# Shaping a minibinder for a bacterial glutaredoxin

The surface this binder covers is a patch of loops and neighboring helices on a bacterial glutaredoxin, where phenylalanines, prolines and leucines sit among histidines and charged side chains. The binder is a 64-residue protein with three helices.

Target sequence: MNSPAIPLSEAARVELVTSPGCHFCGHAREVLDRVATDVPLEVTEVDLDSPAGRAALARWRVPFPPILLVNGALFGYGRISERKLRAVLAGKGD

Starting binder: PSPESIMEAIAAILIRRAMDELRKNGYYDIAEKVLERIRRGGAKTPREAFIYMQQVLWENLPED

A model of the two together, with the target as the first chain:
Amino acid sequence: MNSPAIPLSEAARVELVTSPGCHFCGHAREVLDRVATDVPLEVTEVDLDSPAGRAALARWRVPFPPILLVNGALFGYGRISERKLRAVLAGKGD
Amino acid sequence: PSPESIMEAIAAILIRRAMDELRKNGYYDIAEKVLERIRRGGAKTPREAFIYMQQVLWENLPED
Repeated sequence: MNSPAIPLSEAARVELVTSPGCHFCGHAREVLDRVATDVPLEVTEVDLDSPAGRAALARWRVPFPPILLVNGALFGYGRISERKLRAVLAGKGD
Repeated sequence: PSPESIMEAIAAILIRRAMDELRKNGYYDIAEKVLERIRRGGAKTPREAFIYMQQVLWENLPED
């Protein structure tokens, strides 16, 4: 073992669950692009109608895409706030 | 069930969830705009209705 702490420099795992023709999804991509310029992110896009996308819909009962997960936990959906995302990534929104 | 029918079912569920959430949060005017856009747009399937709903939400939901 045995580093007792995960380094702050490790990339956050971000999953963006999207659907075709989704304006909020385009906005979310723009937010992620901007944040990624100075916060290390590992971004994965997931189709809403895929098994993983459907599992996310069932687990968090989100009313519309996109669904944004940060390190496996629900961050938010729909219109993604850059300000709130940056706060969570800095450890303030936990 | 086909991929098409899966997405139709998802769309129907999400429309219901979104309408419920709008009303729960007091966004009655936005909920009405969603229904008007779906009707006026001539949506023939849940997926078409879902697309119209997303447009209305994008245009009307407040930022942050």

All structures and binding effects here are computed, and none has been tested by experiment. Each step edits the binder, starting from the reference, meaning the best design so far.

## Step 1: Trp58→Met

Trp58, in the binder's third helix, rests against target His23, Phe24, His27 and Arg79, and its backbone hydrogen-bonds to that arginine. Following Trp58→Met, predicted affinity falls far below that of the reference. The variant has no reliable bound pose, perhaps because a thin, flexible chain covers less surface than a broad ring. Trp58 stays.

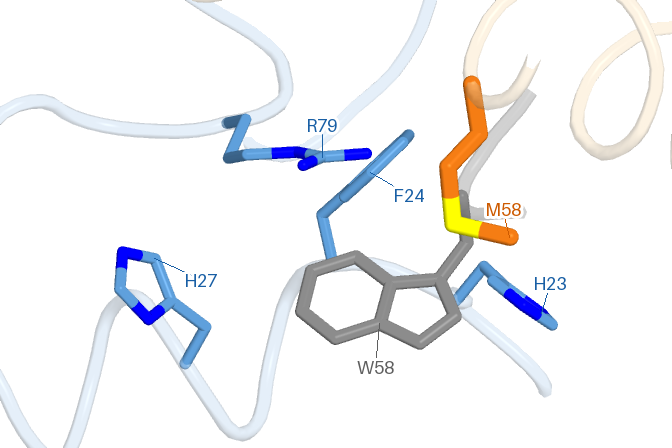
Trp58→Met beside target His23, Phe24, His27 and Arg79, with the old side chain gray, the new one orange and target residues blue. Dashes in these pictures mark polar contacts in a single prediction; a bond that most other predictions lack is treated as absent in the text.

## Step 2: Leu14→Ile, Phe50→Leu and Gln54→Trp

Leu14, in the first helix, touches target Leu57 and Pro63. In the third helix, Phe50 meets target Pro65, while Gln54 skims the region around target Cys22. Relative to the reference, these edits seem to strongly disfavor the modeled complex. No convincing pose emerges, and their effects cannot be separated. All are dropped.

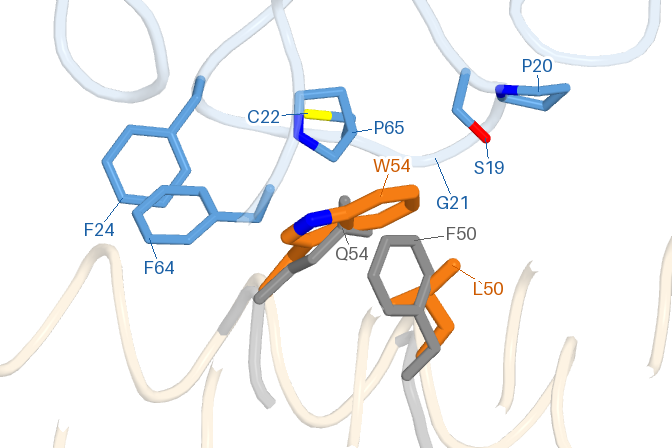
Gln54→Trp and Phe50→Leu near target Ser19, Cys22, Phe24 and Pro65.

## Step 3: Phe50→Gln, Trp58→Asn and Asp64→Thr

Polar amides replace the rings lying on target Pro65 and Phe24, and threonine replaces the terminal Asp64, which hydrogen-bonds to target Ser81 and forms a salt bridge with Arg83. This binder is predicted to engage the target far less tightly than the reference does and is set aside. Its placement is uncertain, though lost nonpolar surface is a plausible cause.

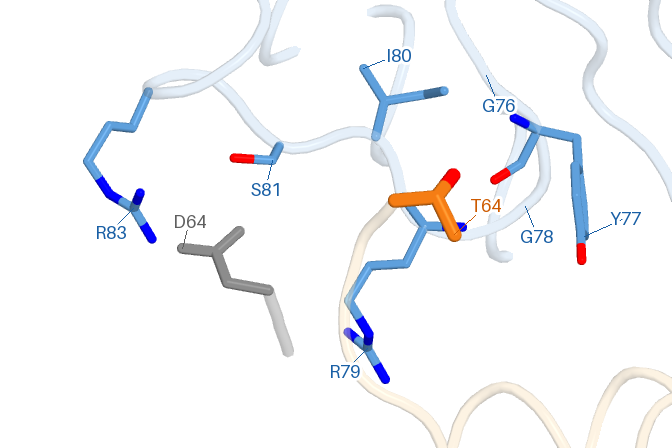
Asp64→Thr near target Arg79, Ser81 and Arg83, with the variant laid onto the earlier design's pose.

## Step 4: Leu57→Phe

The binder's own Leu57, in the third helix, sits against target Phe24 and Phe64. What Leu57→Phe does, basically, is reduce predicted binding, so leucine remains. No dependable pose shows why, but another ring may fit poorly beside the target's rings.

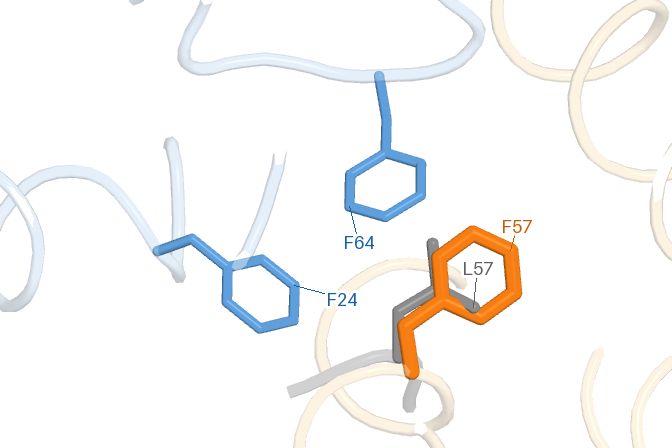
Binder Leu57→Phe with target Phe24 and Phe64.

## Step 5: Arg17→Tyr, Glu21→Leu and Asp64→Ser

In the first helix, Arg17 hydrogen-bonds to the backbone of target Leu57 and Val62 and lies against Pro63 and the like-charged Arg61. Binder Glu21 grazes target Pro63 and Tyr77, and Asp64 pairs with target Arg83. Together, these edits in the binding region heavily disfavor predicted binding and are discarded. The pose is unresolved, but losing arginine's hydrogen bonds may contribute.

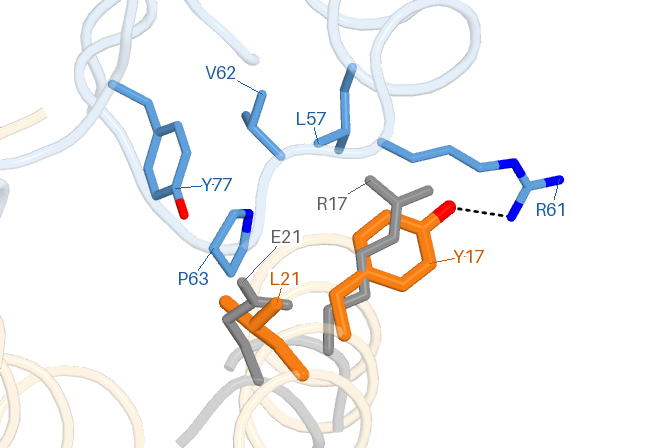
Arg17→Tyr and Glu21→Leu near target Leu57, Arg61, Val62, Pro63 and Tyr77.

## Step 6: Leu14→Phe

Binder Leu14, which contacts target Leu57 and Pro63, now changes alone. Predicted affinity increases following Leu14→Phe, and this design becomes the reference.

The ring keeps leucine's partners and also reaches target Leu48, Phe64 and Pro65, probably filling a nonpolar hollow more completely. Elsewhere, binder Gln54 gains a hydrogen bond to the backbone of target Gly21 and a contact with His23.

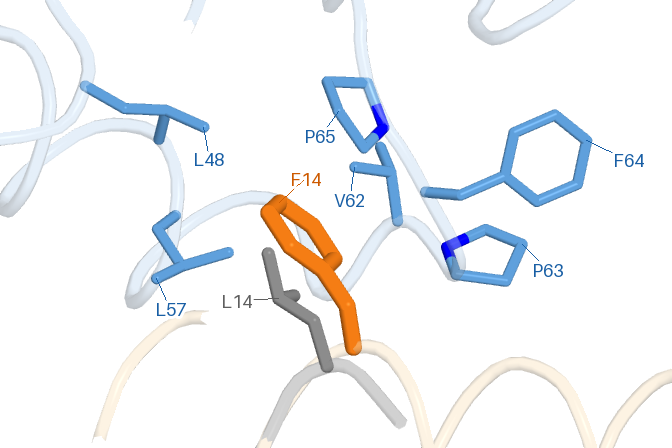
Leu14→Phe among target Leu48, Leu57, Pro63, Phe64 and Pro65.

## Step 7: Phe50→Val

Binder Phe50 lays its ring on target Pro65. Relative to the reference, Phe50→Val appears in the model to greatly disfavor complex formation. Valine makes no lasting target contact, and binder Gln54 loses its bond to target Gly21. The side chain is likely too short to reach the proline, and Phe50 is retained.

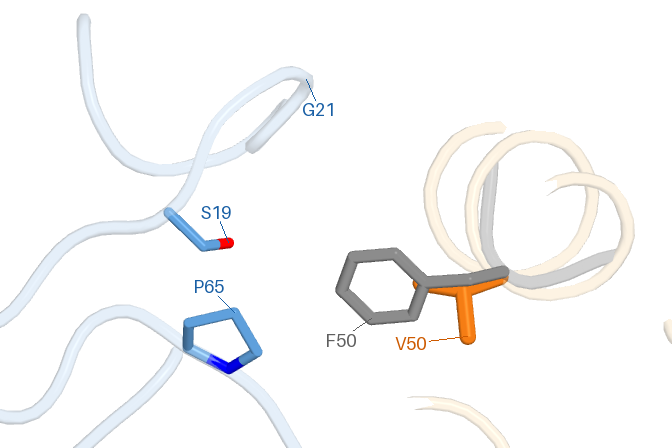
Phe50→Val near target Ser19, Gly21 and Pro65.

## Step 8: Trp58→Leu

Binder Trp58 spans target His23, Phe24, His27 and Arg79. The binder bearing Trp58→Leu is expected to hold the target much less tightly than the reference does. Leucine preserves the Phe24 contact and the backbone bond to Arg79 but no longer reaches the histidines, suggesting that the ring's breadth is useful. The edit is dropped.

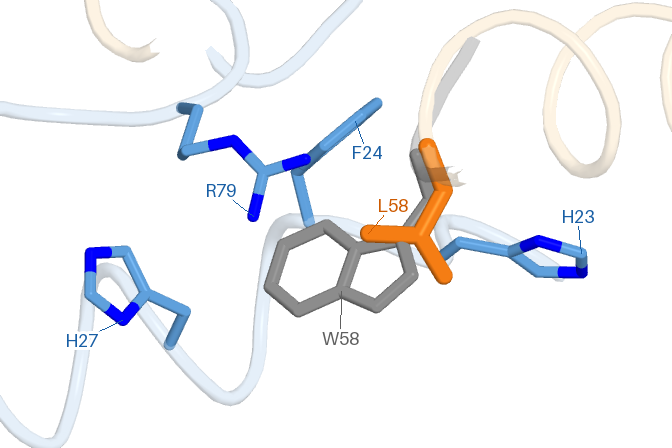
Trp58→Leu facing target His23, Phe24, His27 and Arg79.

## Step 9: Gln54→Met

In the reference, binder Gln54 hydrogen-bonds to the backbone of target Gly21 and His23 and rests on Cys22 and His23. In essence, Gln54→Met boosts predicted binding, and it is carried forward.

Methionine gives up those bonds and settles against target Phe24, Phe64 and Pro65. Burying a flexible nonpolar chain there is probably worth more than hydrogen bonds that water can also supply.

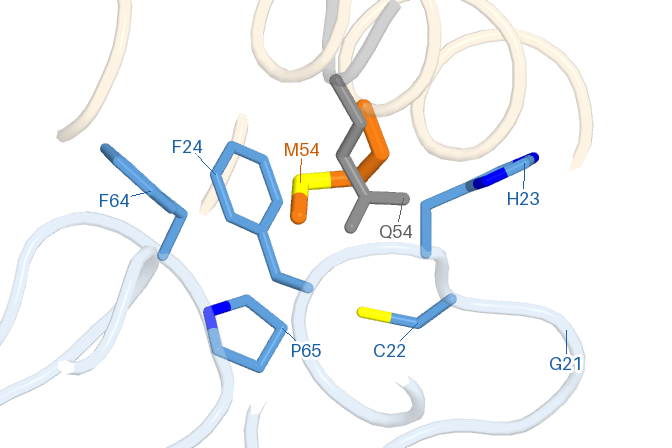
Gln54→Met with target Gly21, His23, Phe24, Phe64 and Pro65.

## Step 10: Glu21→Phe, Trp58→Ala and Glu63→Pro

Binder Glu21 now leans on target Pro63, Trp58 covers the patch around target Phe24, and Glu63, in the tail, touches target Arg79. The combination has a roughly neutral influence on predicted binding, so the reference stands.

Phe21 contacts target Pro63 and Phe64, while Pro63 only brushes Arg79. Ala58 keeps just the Phe24 contact and the backbone bond, and binder Gln55 picks up target His23. Gains elsewhere may be offsetting the missing tryptophan.

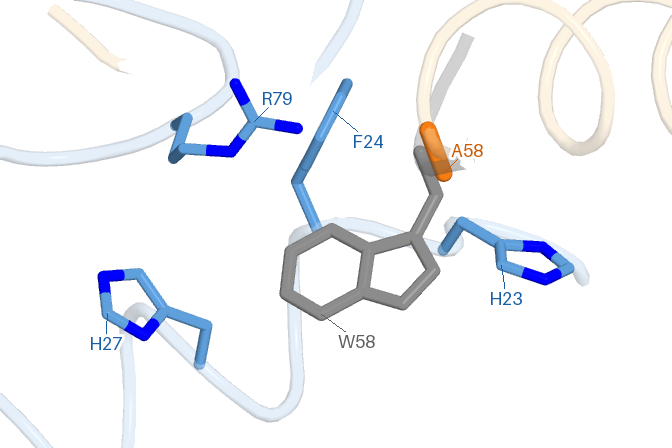
Trp58→Ala opposite target His23, Phe24, His27 and Arg79.

## Step 11: Leu57→Ile

Binder Leu57, lying against target Phe24 and Phe64, is exchanged for its isomer. Computed affinity decreases from the reference level, and leucine is kept. Isoleucine touches the same residues, so the contacts do not explain the difference. As with phenylalanine here, shape may be the issue.

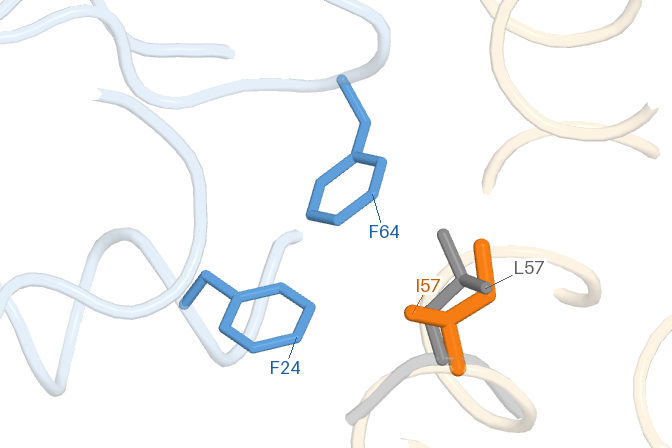
Binder Leu57→Ile beside target Phe24 and Phe64.

## Step 12: Met54→Trp, Trp58→Leu and Pro62→Asp

Binder Met54 contacts target Phe24, Phe64 and Pro65, Trp58 covers the neighboring histidines, and the tail's Pro62 hardly reaches target Arg79. Compared with the reference, these edits are predicted to sharply disfavor complex formation, and none is adopted. No trustworthy pose results. Trp58→Leu is already costly alone, which leaves the role of the others unclear.

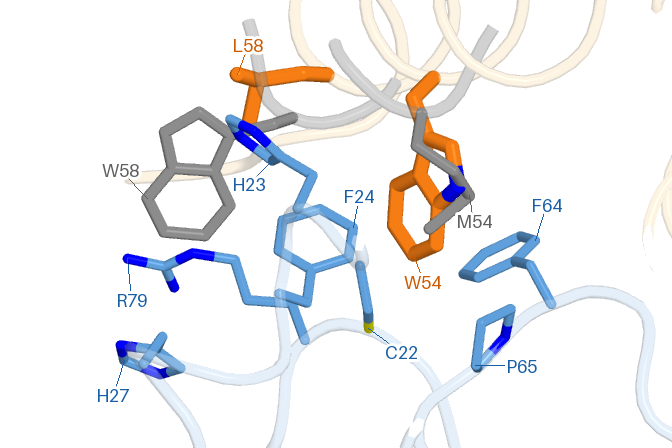
Met54→Trp and Trp58→Leu near target His23, Phe24, Phe64, Pro65 and Arg79.

## Step 13: Pro3→Arg, Glu21→Trp and Met54→Trp

Pro3, at the start of the first helix, grazes target Asp49. Binder Glu21 touches target Pro63, and Met54 sits on target Phe24, Phe64 and Pro65. The edited binder is modeled as engaging the target far less tightly than the reference does and is discarded.

Yet Arg3 forms a salt bridge with target Asp49, and Trp21 contacts target Pro63 and Phe64 while hydrogen-bonding to Tyr77. Trp54 loses target Phe64 and spreads toward Ser19, Gly21 and Cys22. It may be too bulky, but these contacts do not identify a cause.

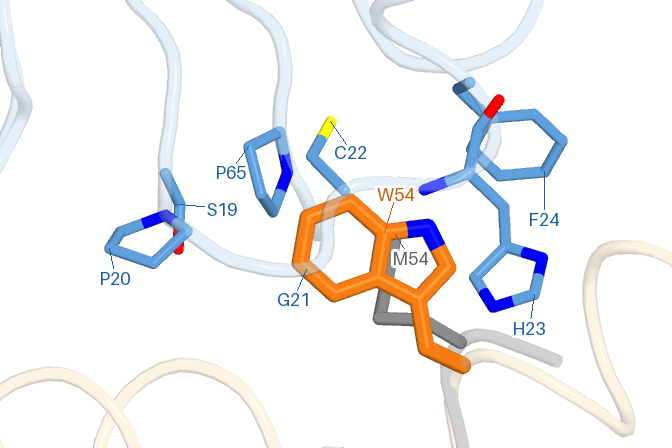
Met54→Trp among target Ser19, Gly21, Cys22, Phe24 and Pro65.

## Step 14: Glu21→Phe, Leu35→Lys and Glu63→Pro

Binder Glu21 and Glu63 touch target Pro63 and Arg79, respectively, while Leu35, in the second helix, has no stable target contact. This set of edits favors predicted binding, and all three enter the reference.

Phe21 lies on target Pro63 and Phe64, and binder Ala18 gains a backbone-to-backbone hydrogen bond with that proline. The binder's Lys35 stays off the interface and its Pro63 scarcely meets the target. Extra aromatic packing is a plausible explanation, although no variant isolates it.

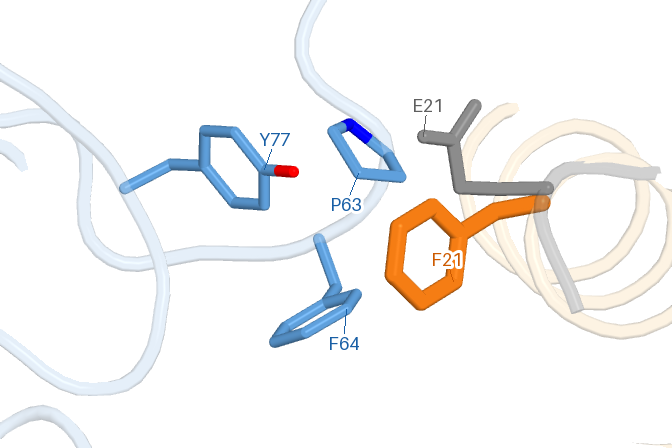
Glu21→Phe with target Pro63, Phe64 and Tyr77.

## Step 15: Asp64→His

By now, binder Asp64 makes only glancing contact with target Ser81 and Lys84. Predicted affinity is roughly maintained following Asp64→His, and the reference is unchanged. Histidine rests on target Arg79, but a contact at a presumably mobile chain end may add little.

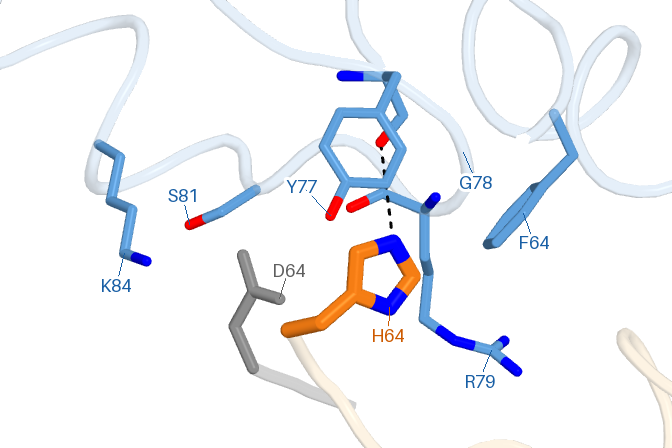
Asp64→His near target Arg79, Ser81 and Lys84.

## Step 16: Phe14→Leu, Arg17→Ile and Ala18→Ser

Binder Phe14 lies between target Leu48, Leu57 and the loop around Pro63. Arg17 hydrogen-bonds to the backbone of target Leu57, Trp60 and Val62, and Ala18 to that of Pro63. Relative to the reference, the edits seem to disfavor the computed complex and are left behind.

Leu14 reaches only target Leu57, Ile17 touches Pro63 without arginine's hydrogen bonds, and Ser18 bonds to that proline's backbone. Binder Ile10 trades target Leu57 for Arg54, and Phe50 loses target Ser19. Undoing step 6 probably explains part of the decline.

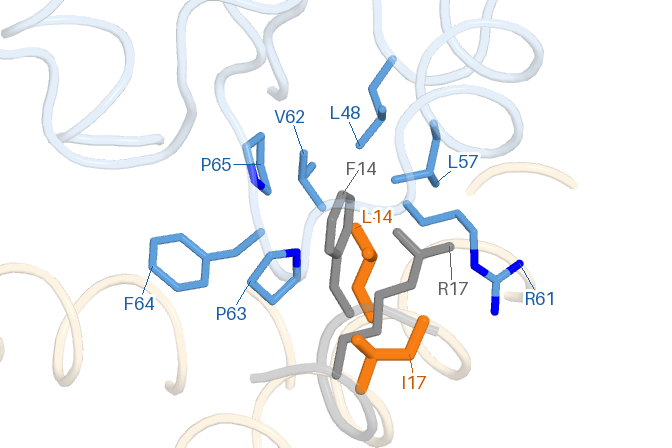
Phe14→Leu and Arg17→Ile against target Leu48, Leu57 and Arg61 through Pro65.

## Step 17: Arg47→Ala

Arg47, in the binder's third helix, has no persistent contact with the target. Arg47→Ala basically leaves predicted binding as it was. Alanine finds no partner either, consistent with a position outside the interface. The reference keeps arginine.

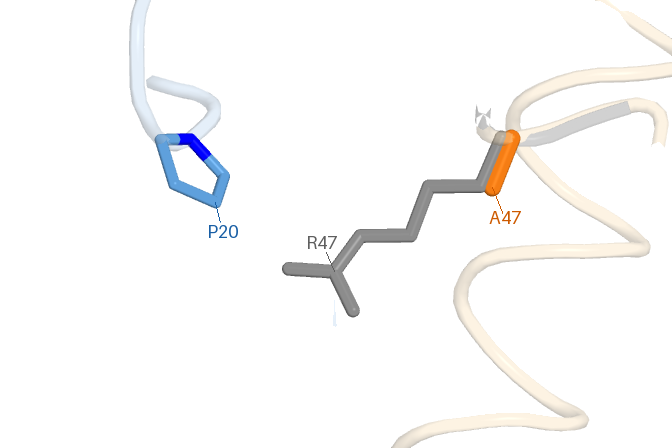
Arg47→Ala with target Pro20.

## Step 18: Leu61→Gln

Leu61, in the binder's tail, rests on target Phe64 and hydrogen-bonds through its backbone to target Arg79. Placing glutamine in this part of the binding region disfavors predicted binding, so leucine stays. Gln61 only skims Arg79, and binder Trp58 loses both its packing and its backbone bond with that arginine. Leucine likely anchors the tail and positions the nearby backbone.

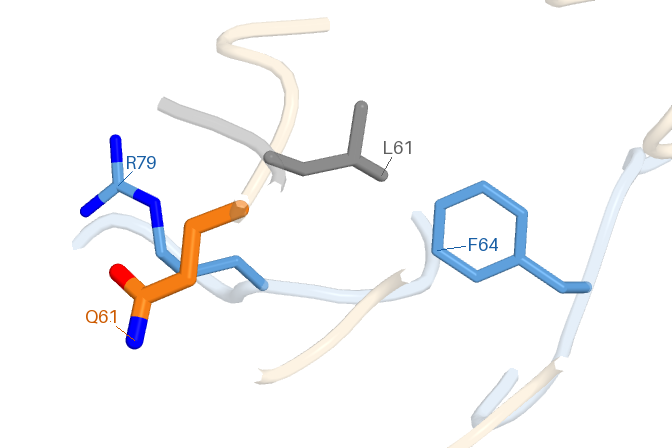
Leu61→Gln beside target Phe64 and Arg79.

## The resulting design

The best design overall comes from step 14 and carries Leu14→Phe, Glu21→Phe, Leu35→Lys, Gln54→Met and Glu63→Pro. Its predicted binding is far better than that of the starting binder, and its interface is modeled with confidence.

Final binder: PSPESIMEAIAAIFIRRAMDFLRKNGYYDIAEKVKERIRRGGAKTPREAFIYMMQVLWENLPPD

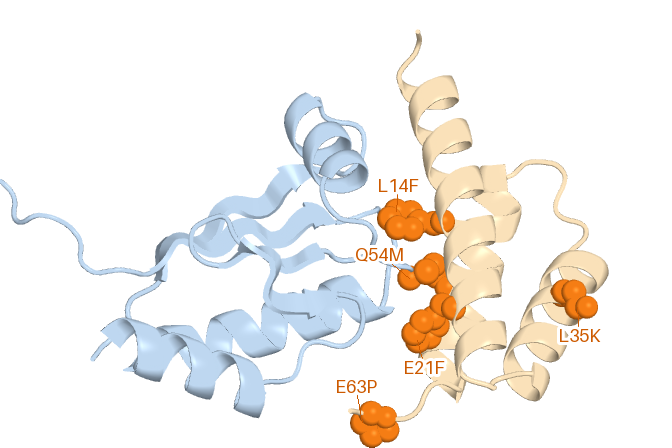
The whole final complex, with the target pale blue, the binder pale orange and side chains that differ from the start as orange spheres.

## What this target wants from a binder

The predictions favor well-fitted nonpolar coverage of the target's Pro63, Phe64 and Pro65 loop and the adjacent Phe24. On the binder's first helix, that means phenylalanine at 14 and possibly at 21, with Arg17 supplying hydrogen bonds to the target backbone. The evidence for positions 17 and 21 comes only from combined edits.

On the third helix and tail, they favor an aromatic ring at 50, flexible methionine at 54, leucine at 57 and 61, and broad tryptophan at 58, although alanine there is tolerated alongside other edits. Binder positions 47 and 64 accept the single edits tried with little predicted effect.

The models argue against shrinking the aromatic anchors on their own, reshaping binder Leu57 or making position 61 polar. Tryptophan at 54 also deserves caution, since every combination containing it fares much worse. Added contacts do not guarantee better predicted binding, and the clearest gains come where a nonpolar side chain appears to match the space available.